Scientist: The binder covers a mostly helical surface, with hydrophobic side chains bordered by charged ones, on UPF0262 protein Rru_A2770 from Rhodospirillum rubrum.

The target is: MEEGELKDTDHLIDIQLDEVTFVRRRPEVEHERAVAIFDLLEDNHFGIKGFQGPFRLVLSLAENRLLFDIRDGEDKPLRKVILSLRPFRMIVKDYFMICESYFSAIRSMTPAQIEAIDMGRRGLHNEGGAVLKERLAGKVVVDHDTARRLFTLICVLHARG

The starting minibinder, 63 residues long, is: SKEEEIKKQIDEIIKKQKKIADEAYEVMNSKDDDQIEIIFLLQQHLRLQAIKLKLERELKKQQ

The predicted pose of the binder on its target:
Amino acid sequence: MEEGELKDTDHLIDIQLDEVTFVRRRPEVEHERAVAIFDLLEDNHFGIKGFQGPFRLVLSLAENRLLFDIRDGEDKPLRKVILSLRPFRMIVKDYFMICESYFSAIRSMTPAQIEAIDMGRRGLHNEGGAVLKERLAGKVVVDHDTARRLFTLICVLHARG
Amino acid sequence: SKEEEIKKQIDEIIKKQKKIADEAYEVMNSKDDDQIEIIFLLQQHLRLQAIKLKLERELKKQQ
């Protein structure tokens, strides 16, 4: 049957960060959190079985777990999904190593070397998105691009804990 | 001219990239290890790099 099929209304229209669990950071970091959220909301596909979109999402973080508090367009609670961040630990570690490698060598890099690092970064985002989509399977339906952008947001939210 | 406009855009990107790289060095050397900022800085620098490379290719076509 069509279980897991995304409909045109299946998307997030809002993402909120729970103020109790996400400590306010420097203005530059808060701006990048807002940019990541804005980019995700511009074009996304997000659904839960048995409900029609659009949806709102409140994210909470506790002890290496991310809580997806999924609500309807009128902000009524629909479902809560808990996501363990353990499966992403190696991917996140590799991502920070790529960041450090890039900036440590940027002044001496050739265009080919820069492209190789960017390909590695894109590969990690794709891998993180694939893992995220798999971990949400059966609970939340997302397309690959949405999963990849959610992974990027998780990286921005999880760093420095 | 088109060539001069492209050169100006490239120069603006170079200035932005230098500022981003300087900020990244500060973050990487900081004892207050704010890794979120380094992710943001990498993404911005790479986005600008892709735009710059596209402009540099376009500039060669004008010559």
């Amino acid at each position: 049957m069509e279980e897991g099929e995304l409909k045109d209304t299946d998307h997030l229209i809002d993402i909120q960060l729970d103020e109790v669990t996400f400590v306010r950071r420097r203005p530059e970091v808060e701006h990048e959190r807002a940019v990541a959220i804005f980019d995700l909301l511009e074009d996304n596909h997000f659904g839960i079985k048995g409900f029609q979109g659009p949806f709102r999402l409140v994210l909470s973080l506790a002890e290496n777990r991310l809580l997806f508090d999924i609500r309807d367009g009128e902000d009524k609670p629909l479902r809560k999904v808990i996501l363990s961040l353990r499966p992403f630990r190696m991917i996140v570690k590799d991502y920070f190593m790529i960041c450090e490698s890039y900036f440590s060598a940027i002044r001496s890099m050739t265009p080919a070397q820069i492209e190789a690092i960017d390909m590695g970064r894109r590969g990690l985002h794709n891998e993180g998105g694939a893992v995220l989509k798999e971990r949400l399977a059966g609970k939340v339906v997302v397309d690959h691009d949405t999963a990849r952008r959610l992974f990027t947001l998780i990286c921005v939210l999880h760093a420095r804990g | 001219s088109k060539e001069e406009e492209i050169k100006k855009q490239i120069d603006e990107i170079i200035k932005k990239q230098k500022k981003i790289a300087d900020e990244a060095y500060e973050v990487m050397n900081s004892k207050d290890d704010d890794q979120i900022e380094i992710i943001f800085l990498l993404q911005q620098h790479l986005r600008l790099q892709a735009i710059k490379l596209k402009l540099e290719r376009e500039l060669k076509k004008q010559q």

Colleague: Every structure and effect here comes from computation, and none from measurement. Each trial makes substitutions in the incumbent, the best binder so far.

Scientist: Binder Ile36 rests against target Ala159, and Phe40 against target Glu32. Do isoleucine 36 to glycine and phenylalanine 40 to tyrosine reduce predicted affinity?

Colleague: Yes, they reduce it. The complex cannot be modelled confidently, so no contacts explain why.

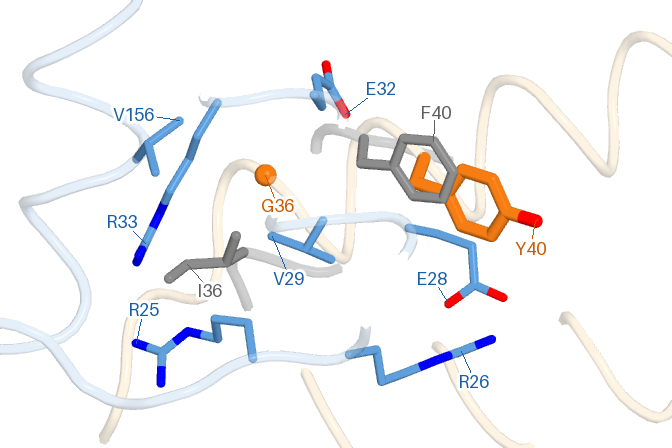
Isoleucine 36 to glycine and phenylalanine 40 to tyrosine, with old side chains gray, new ones orange, and target residues including Val29 and Glu32 blue. Here and below, any dashes link polar atoms that lie close in one sampled model; a bond that most other predictions lack is treated as absent in the text.

Scientist: Does isoleucine 36 to glycine alone, removing the side chain on target Ala159, retain less predicted affinity?

Colleague: No, about the same. Glycine only grazes target Cys155 and His158, so the isoleucine seems dispensable. The incumbent stays, as in any tie.

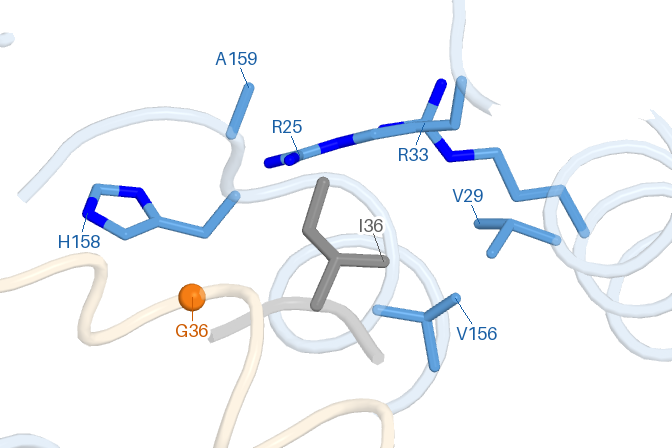
Isoleucine 36 to glycine, near target His158 and Ala159.

Scientist: Is phenylalanine 40 to lysine, replacing the ring against target Glu32, a predicted improvement?

Colleague: No, it's on par. The binder shifts, and lysine lies against Glu32 without forming a salt bridge, which may be why the opposite charge adds nothing.

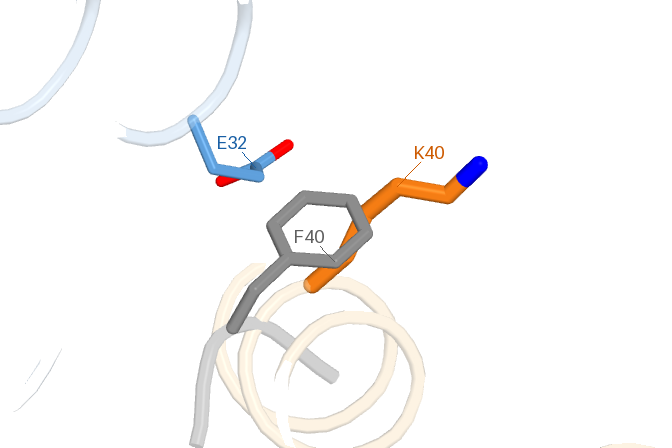
Phenylalanine 40 to lysine, beside target Glu32.

Scientist: Binder Glu37 forms a salt bridge with target Arg26. Does glutamate 37 to tyrosine reduce modelled affinity?

Colleague: No, it raises it, and this becomes the incumbent. Tyrosine lies against target Arg26 and Val29. Covering valine and arginine with a broad ring probably outweighs a charge pair that competes with water.

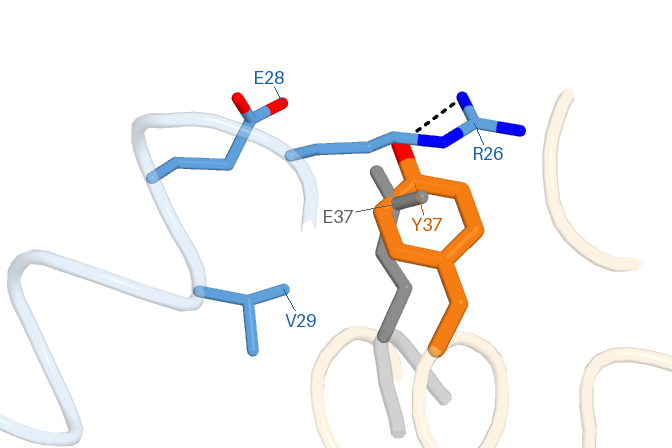
Glutamate 37 to tyrosine, with target Arg26 and Val29.

Scientist: Binder Ile36 now touches target Arg25, Val156 and Ala159, while Tyr37 and Phe40 cover the target's Arg26 to Glu32 stretch. With isoleucine 36 to aspartate, tyrosine 37 to isoleucine and phenylalanine 40 to histidine, is less predicted affinity retained?

Colleague: Yes, less. Aspartate pairs with target Arg33, isoleucine meets Val29 and Glu32, and histidine hydrogen-bonds to Glu32. These polar contacts may not repay the lost packing, though no single substitution can be blamed.

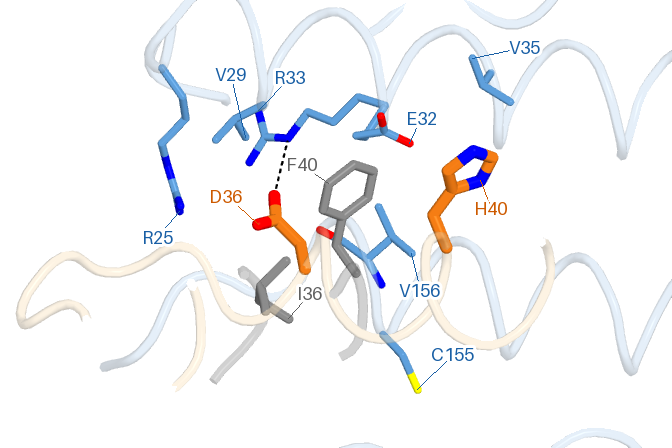
Isoleucine 36 to aspartate and phenylalanine 40 to histidine, near target Glu32 and Arg33.

Scientist: In the binder's first helix, Ile20 leans on target Phe103. Is isoleucine 20 to aspartate an improvement?

Colleague: No, it's predicted to be a large step backward, with no reliable placement. A carboxylate beside that hydrophobic ring would probably lose water without gaining a partner.

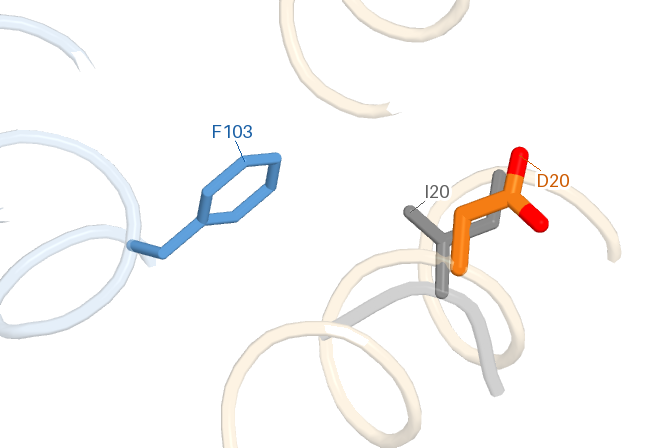
Isoleucine 20 to aspartate, beside target Phe103.

Scientist: Binder His45 hydrogen-bonds to target Tyr102 and touches Phe103 and Ile106, while Gln49 meets target Ile114. Do histidine 45 to tyrosine and glutamine 49 to phenylalanine reduce computed affinity?

Colleague: Yes, sharply, and the arrangement becomes uncertain. The larger rings may crowd the site or disrupt the hydrogen bond, but their effects aren't separated.

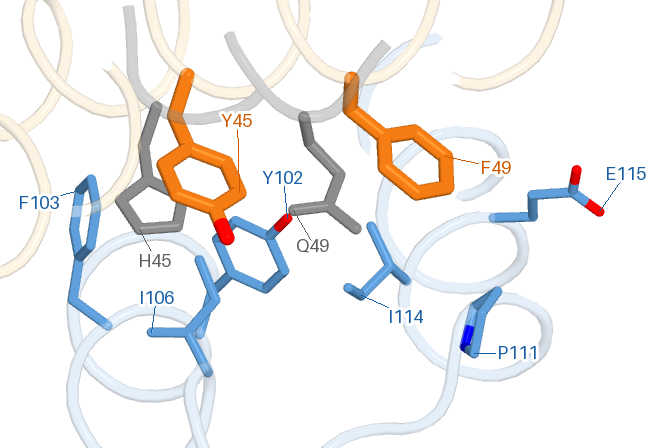
Histidine 45 to tyrosine and glutamine 49 to phenylalanine, with target Tyr102, Phe103 and Ile114.

Scientist: Binder Ala24 also sits on target Phe103. Does alanine 24 to leucine, with glutamine 49 to methionine beside target Ile114, retain less predicted affinity?

Colleague: Yes, far less. There is no trustworthy geometry, and either substitution could be responsible.

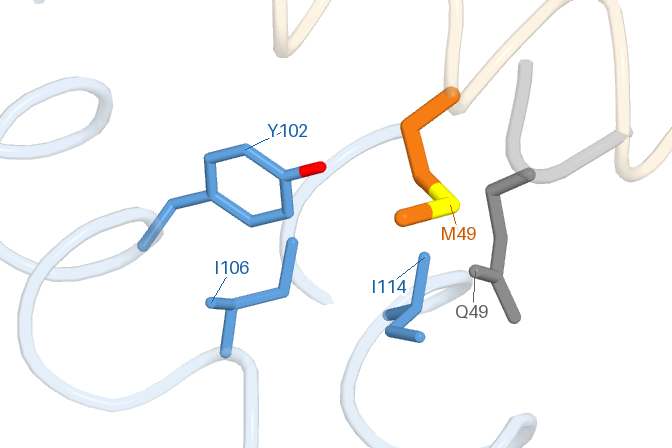
Glutamine 49 to methionine, near target Tyr102, Ile106 and Ile114.

Scientist: Is alanine 24 to valine alone, at that contact with target Phe103, an improvement?

Colleague: No, it's a major predicted setback, again without a dependable structure. The space probably fits little more than a methyl group, which would count against leucine too. Valine also suits helices less well than alanine.

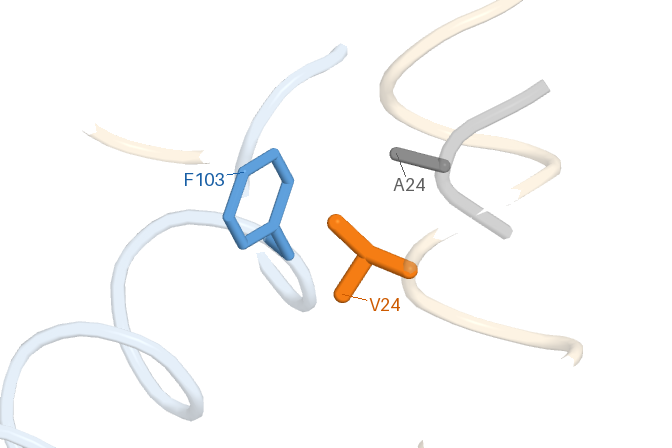
Alanine 24 to valine, beside target Phe103.

Scientist: In the binder's second helix, Phe40 touches target Glu28, Val29 and Glu32, and Leu42 touches target Cys99, Tyr102, Phe103 and Arg121. Do phenylalanine 40 to tyrosine and leucine 42 to phenylalanine reduce expected affinity?

Colleague: No, they raise it, and both carry forward. Tyrosine keeps the same neighbours, while the new phenylalanine also reaches target Tyr95, Ile98 and Ile117. Fuller occupation of a hydrophobic pocket is a plausible reason, although the gain belongs to the pair.

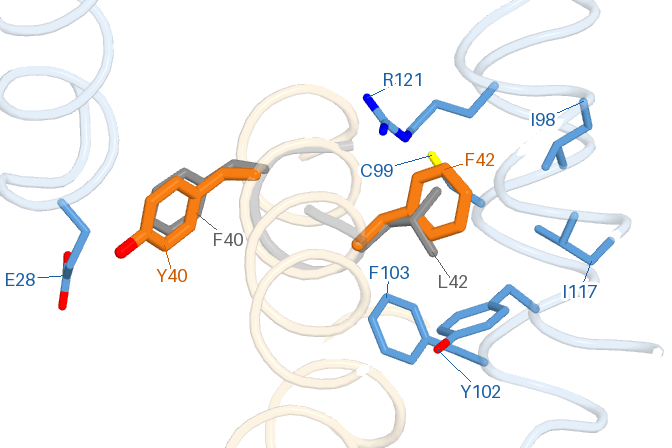
Leucine 42 to phenylalanine and phenylalanine 40 to tyrosine, with target Glu28, Ile98 and Ile117.

Scientist: Binder Ile38 contacts target Phe96 and Phe103, Gln43 hydrogen-bonds to target Tyr95, and Leu46 meets target Tyr102 and Asp118. Do isoleucine 38 to phenylalanine, glutamine 43 to histidine and leucine 46 to tyrosine leave less predicted affinity?

Colleague: Yes, much less. Yet phenylalanine touches target Cys99, Glu100 and Phe103, histidine hydrogen-bonds to Glu32 and Tyr95, and tyrosine to Asp118. Binder Met28 loses target Phe103, so the added bulk may disturb neighbouring packing.

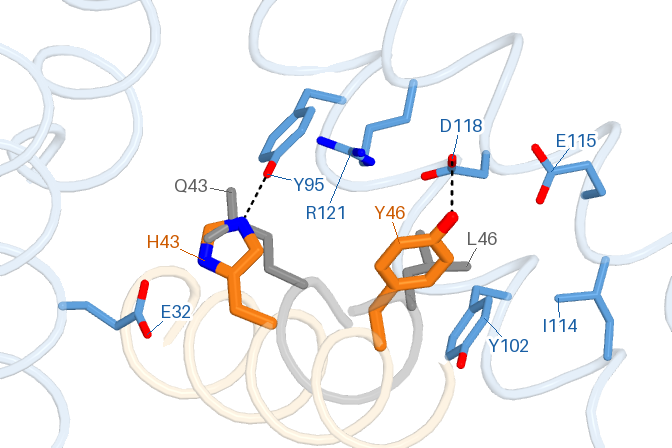
Leucine 46 to tyrosine and glutamine 43 to histidine, near target Glu32, Tyr95 and Asp118.

Scientist: Take glutamine 43 to tyrosine and leucine 46 to tryptophan at those same contacts, plus tyrosine 37 to aspartate by target Arg26 and Val29. Is that an improvement?

Colleague: No, predicted binding falls steeply, and no convincing complex emerges. Losing the ring at 37 and crowding the other positions could both contribute.

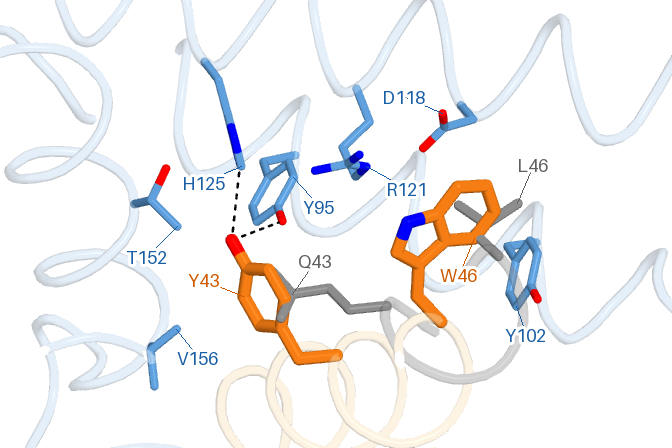
Glutamine 43 to tyrosine and leucine 46 to tryptophan, with target Tyr95, Tyr102 and Asp118.

Scientist: Binder Ala21 scarcely reaches target Phe103 and Ile106, and Ile36 rests on target Val29 and Ala159. Do alanine 21 to tyrosine and isoleucine 36 to glycine reduce modelled affinity?

Colleague: No, they leave it about as is. Tyrosine covers target Phe103, Ile106 and Arg107, and glycine makes a backbone hydrogen bond with target His158. Losses elsewhere, including binder Asp22's salt bridge to target Arg107, may offset those gains.

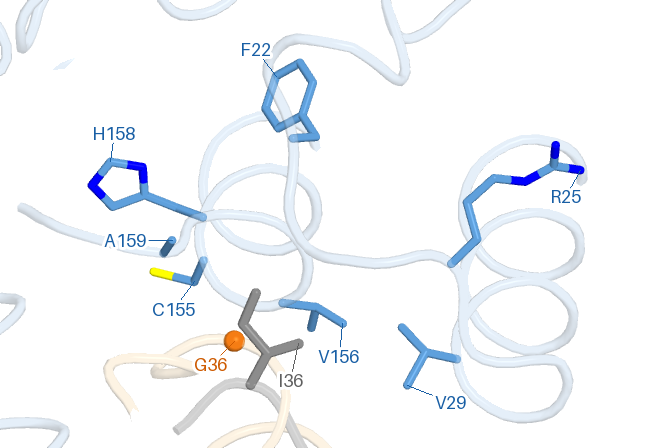
Isoleucine 36 to glycine, near target Val29, His158 and Ala159.

Scientist: Now isoleucine 36 to glycine comes with isoleucine 38 to leucine, by target Phe96 and Phe103, and glutamine 43 to asparagine, by target Tyr95. Does this variant retain less predicted affinity?

Colleague: No, it holds more and becomes the incumbent. Glycine just brushes target Ala159, leucine settles on Cys99 and Phe103, and asparagine hydrogen-bonds to both Tyr95 and Arg121. Since glycine alone is neutral in the starting design, the different branching or shorter amide may be what helps, but neither is isolated.

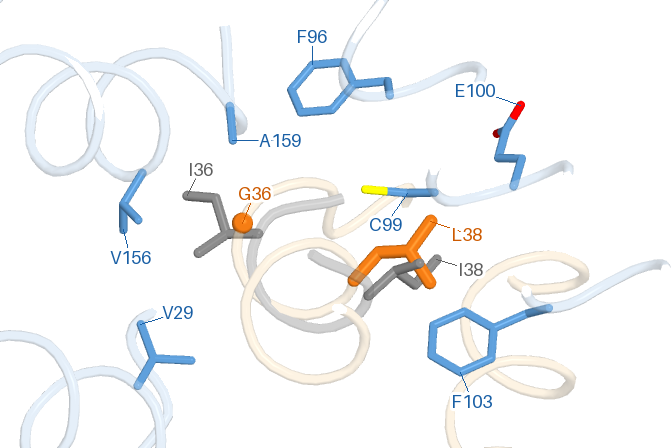
Isoleucine 38 to leucine and isoleucine 36 to glycine, with target Cys99, Phe103 and Ala159.

Scientist: Is leucine 38 to tyrosine, at that contact with target Cys99 and Phe103, an improvement?

Colleague: No, it's a predicted step backward. Tyrosine adds target Phe96 and Glu100, but binder Ile20 and Met28 lose target Phe103. The ring probably wedges the first helix away.

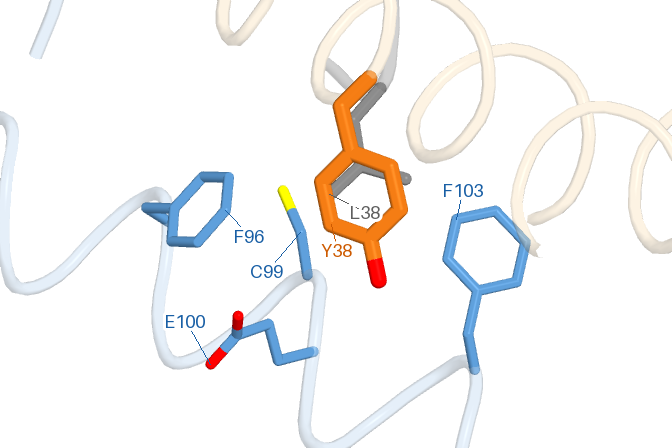
Leucine 38 to tyrosine, among target Phe96, Cys99, Glu100 and Phe103.

Scientist: Binder Gly36 skims target Ala159, Phe42 fills the pocket, and Gln49 touches target Ile114. Do glycine 36 to isoleucine, phenylalanine 42 to tyrosine and glutamine 49 to valine reduce computed affinity?

Colleague: Yes, greatly. Isoleucine meets target Arg25, Leu157 and Ala159, and tyrosine stays in the pocket, but valine loses Ile114. Binder Asn43 also loses its hydrogen bond to target Arg121. Those losses or a buried hydroxyl could be responsible.

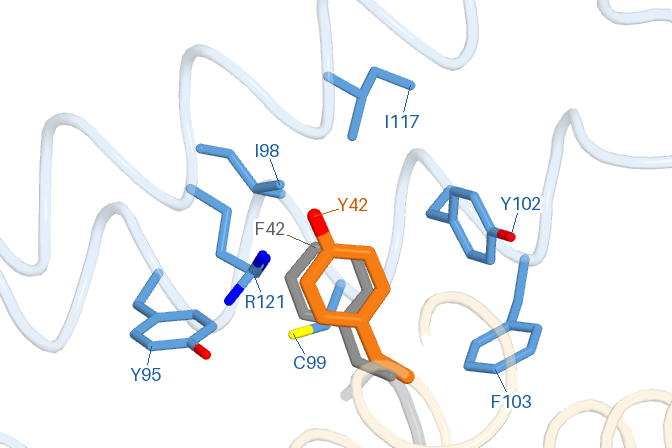
Phenylalanine 42 to tyrosine, with target Ile98, Ile117 and Arg121.

Scientist: Does alanine 21 to valine, where the binder hardly meets target Phe103 and Ile106, retain less expected affinity?

Colleague: No, roughly the same. Valine makes fuller contact with both, to no evident benefit. Since tyrosine is tolerated too, this position probably lies at a roomy edge.

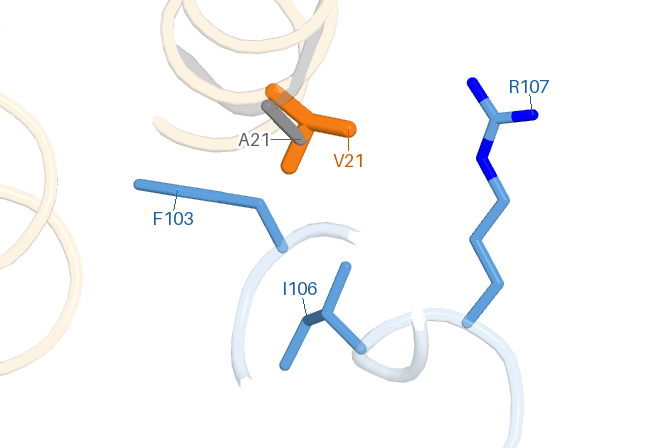
Alanine 21 to valine, near target Phe103, Ile106 and Arg107.

Scientist: Binder Gln35 touches target Phe96 and Ala159, Phe42 occupies the pocket, and Leu46 meets target Tyr102, Asp118 and Arg121. Are glutamine 35 to isoleucine, phenylalanine 42 to valine and leucine 46 to arginine an improvement?

Colleague: No, they're a large predicted step backward. Isoleucine keeps only target Phe96, and valine loses Ile98, Ile117 and Arg121. Arginine pairs with target Asp118 but approaches Arg121 and Arg122. An underfilled pocket and charge repulsion are both plausible causes.

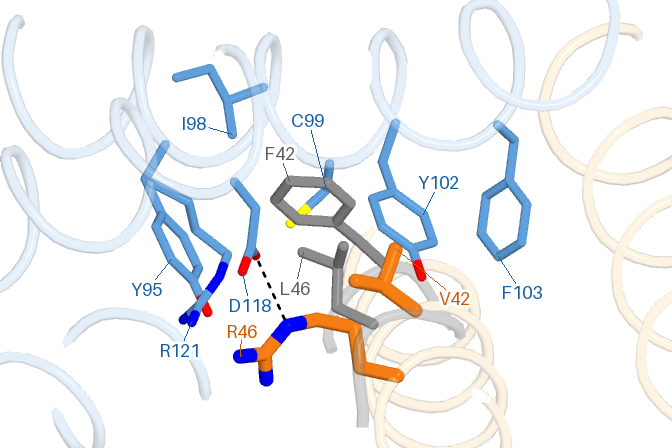
Phenylalanine 42 to valine and leucine 46 to arginine, with target Tyr102, Asp118 and Arg121.

Scientist: Which design ranks best overall?

Colleague: The one combining isoleucine 36 to glycine, glutamate 37 to tyrosine, isoleucine 38 to leucine, phenylalanine 40 to tyrosine, leucine 42 to phenylalanine and glutamine 43 to asparagine. It is predicted to bind far better than the start, with a confidently modelled interface.

Its sequence is: SKEEEIKKQIDEIIKKQKKIADEAYEVMNSKDDDQGYLIYLFNQHLRLQAIKLKLERELKKQQ

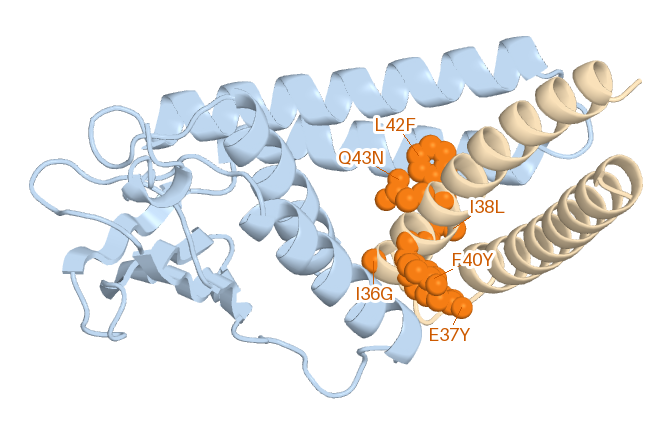
The final complex, with the target pale blue, the binder pale orange, and side chains that differ from the start as orange spheres.

Scientist: So what does this target want from a binder?

Colleague: The predictions favor a close hydrophobic fit around target Phe103, supplied by binder Ile20, a small Ala24, Met28 and Leu38. They favor tyrosine at binder position 37, over target Arg26 and Val29. From combined substitutions, they also support phenylalanine at 42, reaching target Ile98 and Ile117, and a short amide at 43, bonding to target Tyr95 and Arg121.

Binder positions 21, 36 and 40 look more tolerant, but context matters: Gly36 with Tyr40 harms the starting design, yet both appear in the best one. Binder His45, Leu46 and Gln49 seem worth keeping, though they are only ever replaced alongside other residues. The predictions argue against a negative charge at binder position 20, extra bulk at 24 and aromatic rings at 38, where new contacts seem to come at the expense of the packing around target Phe103.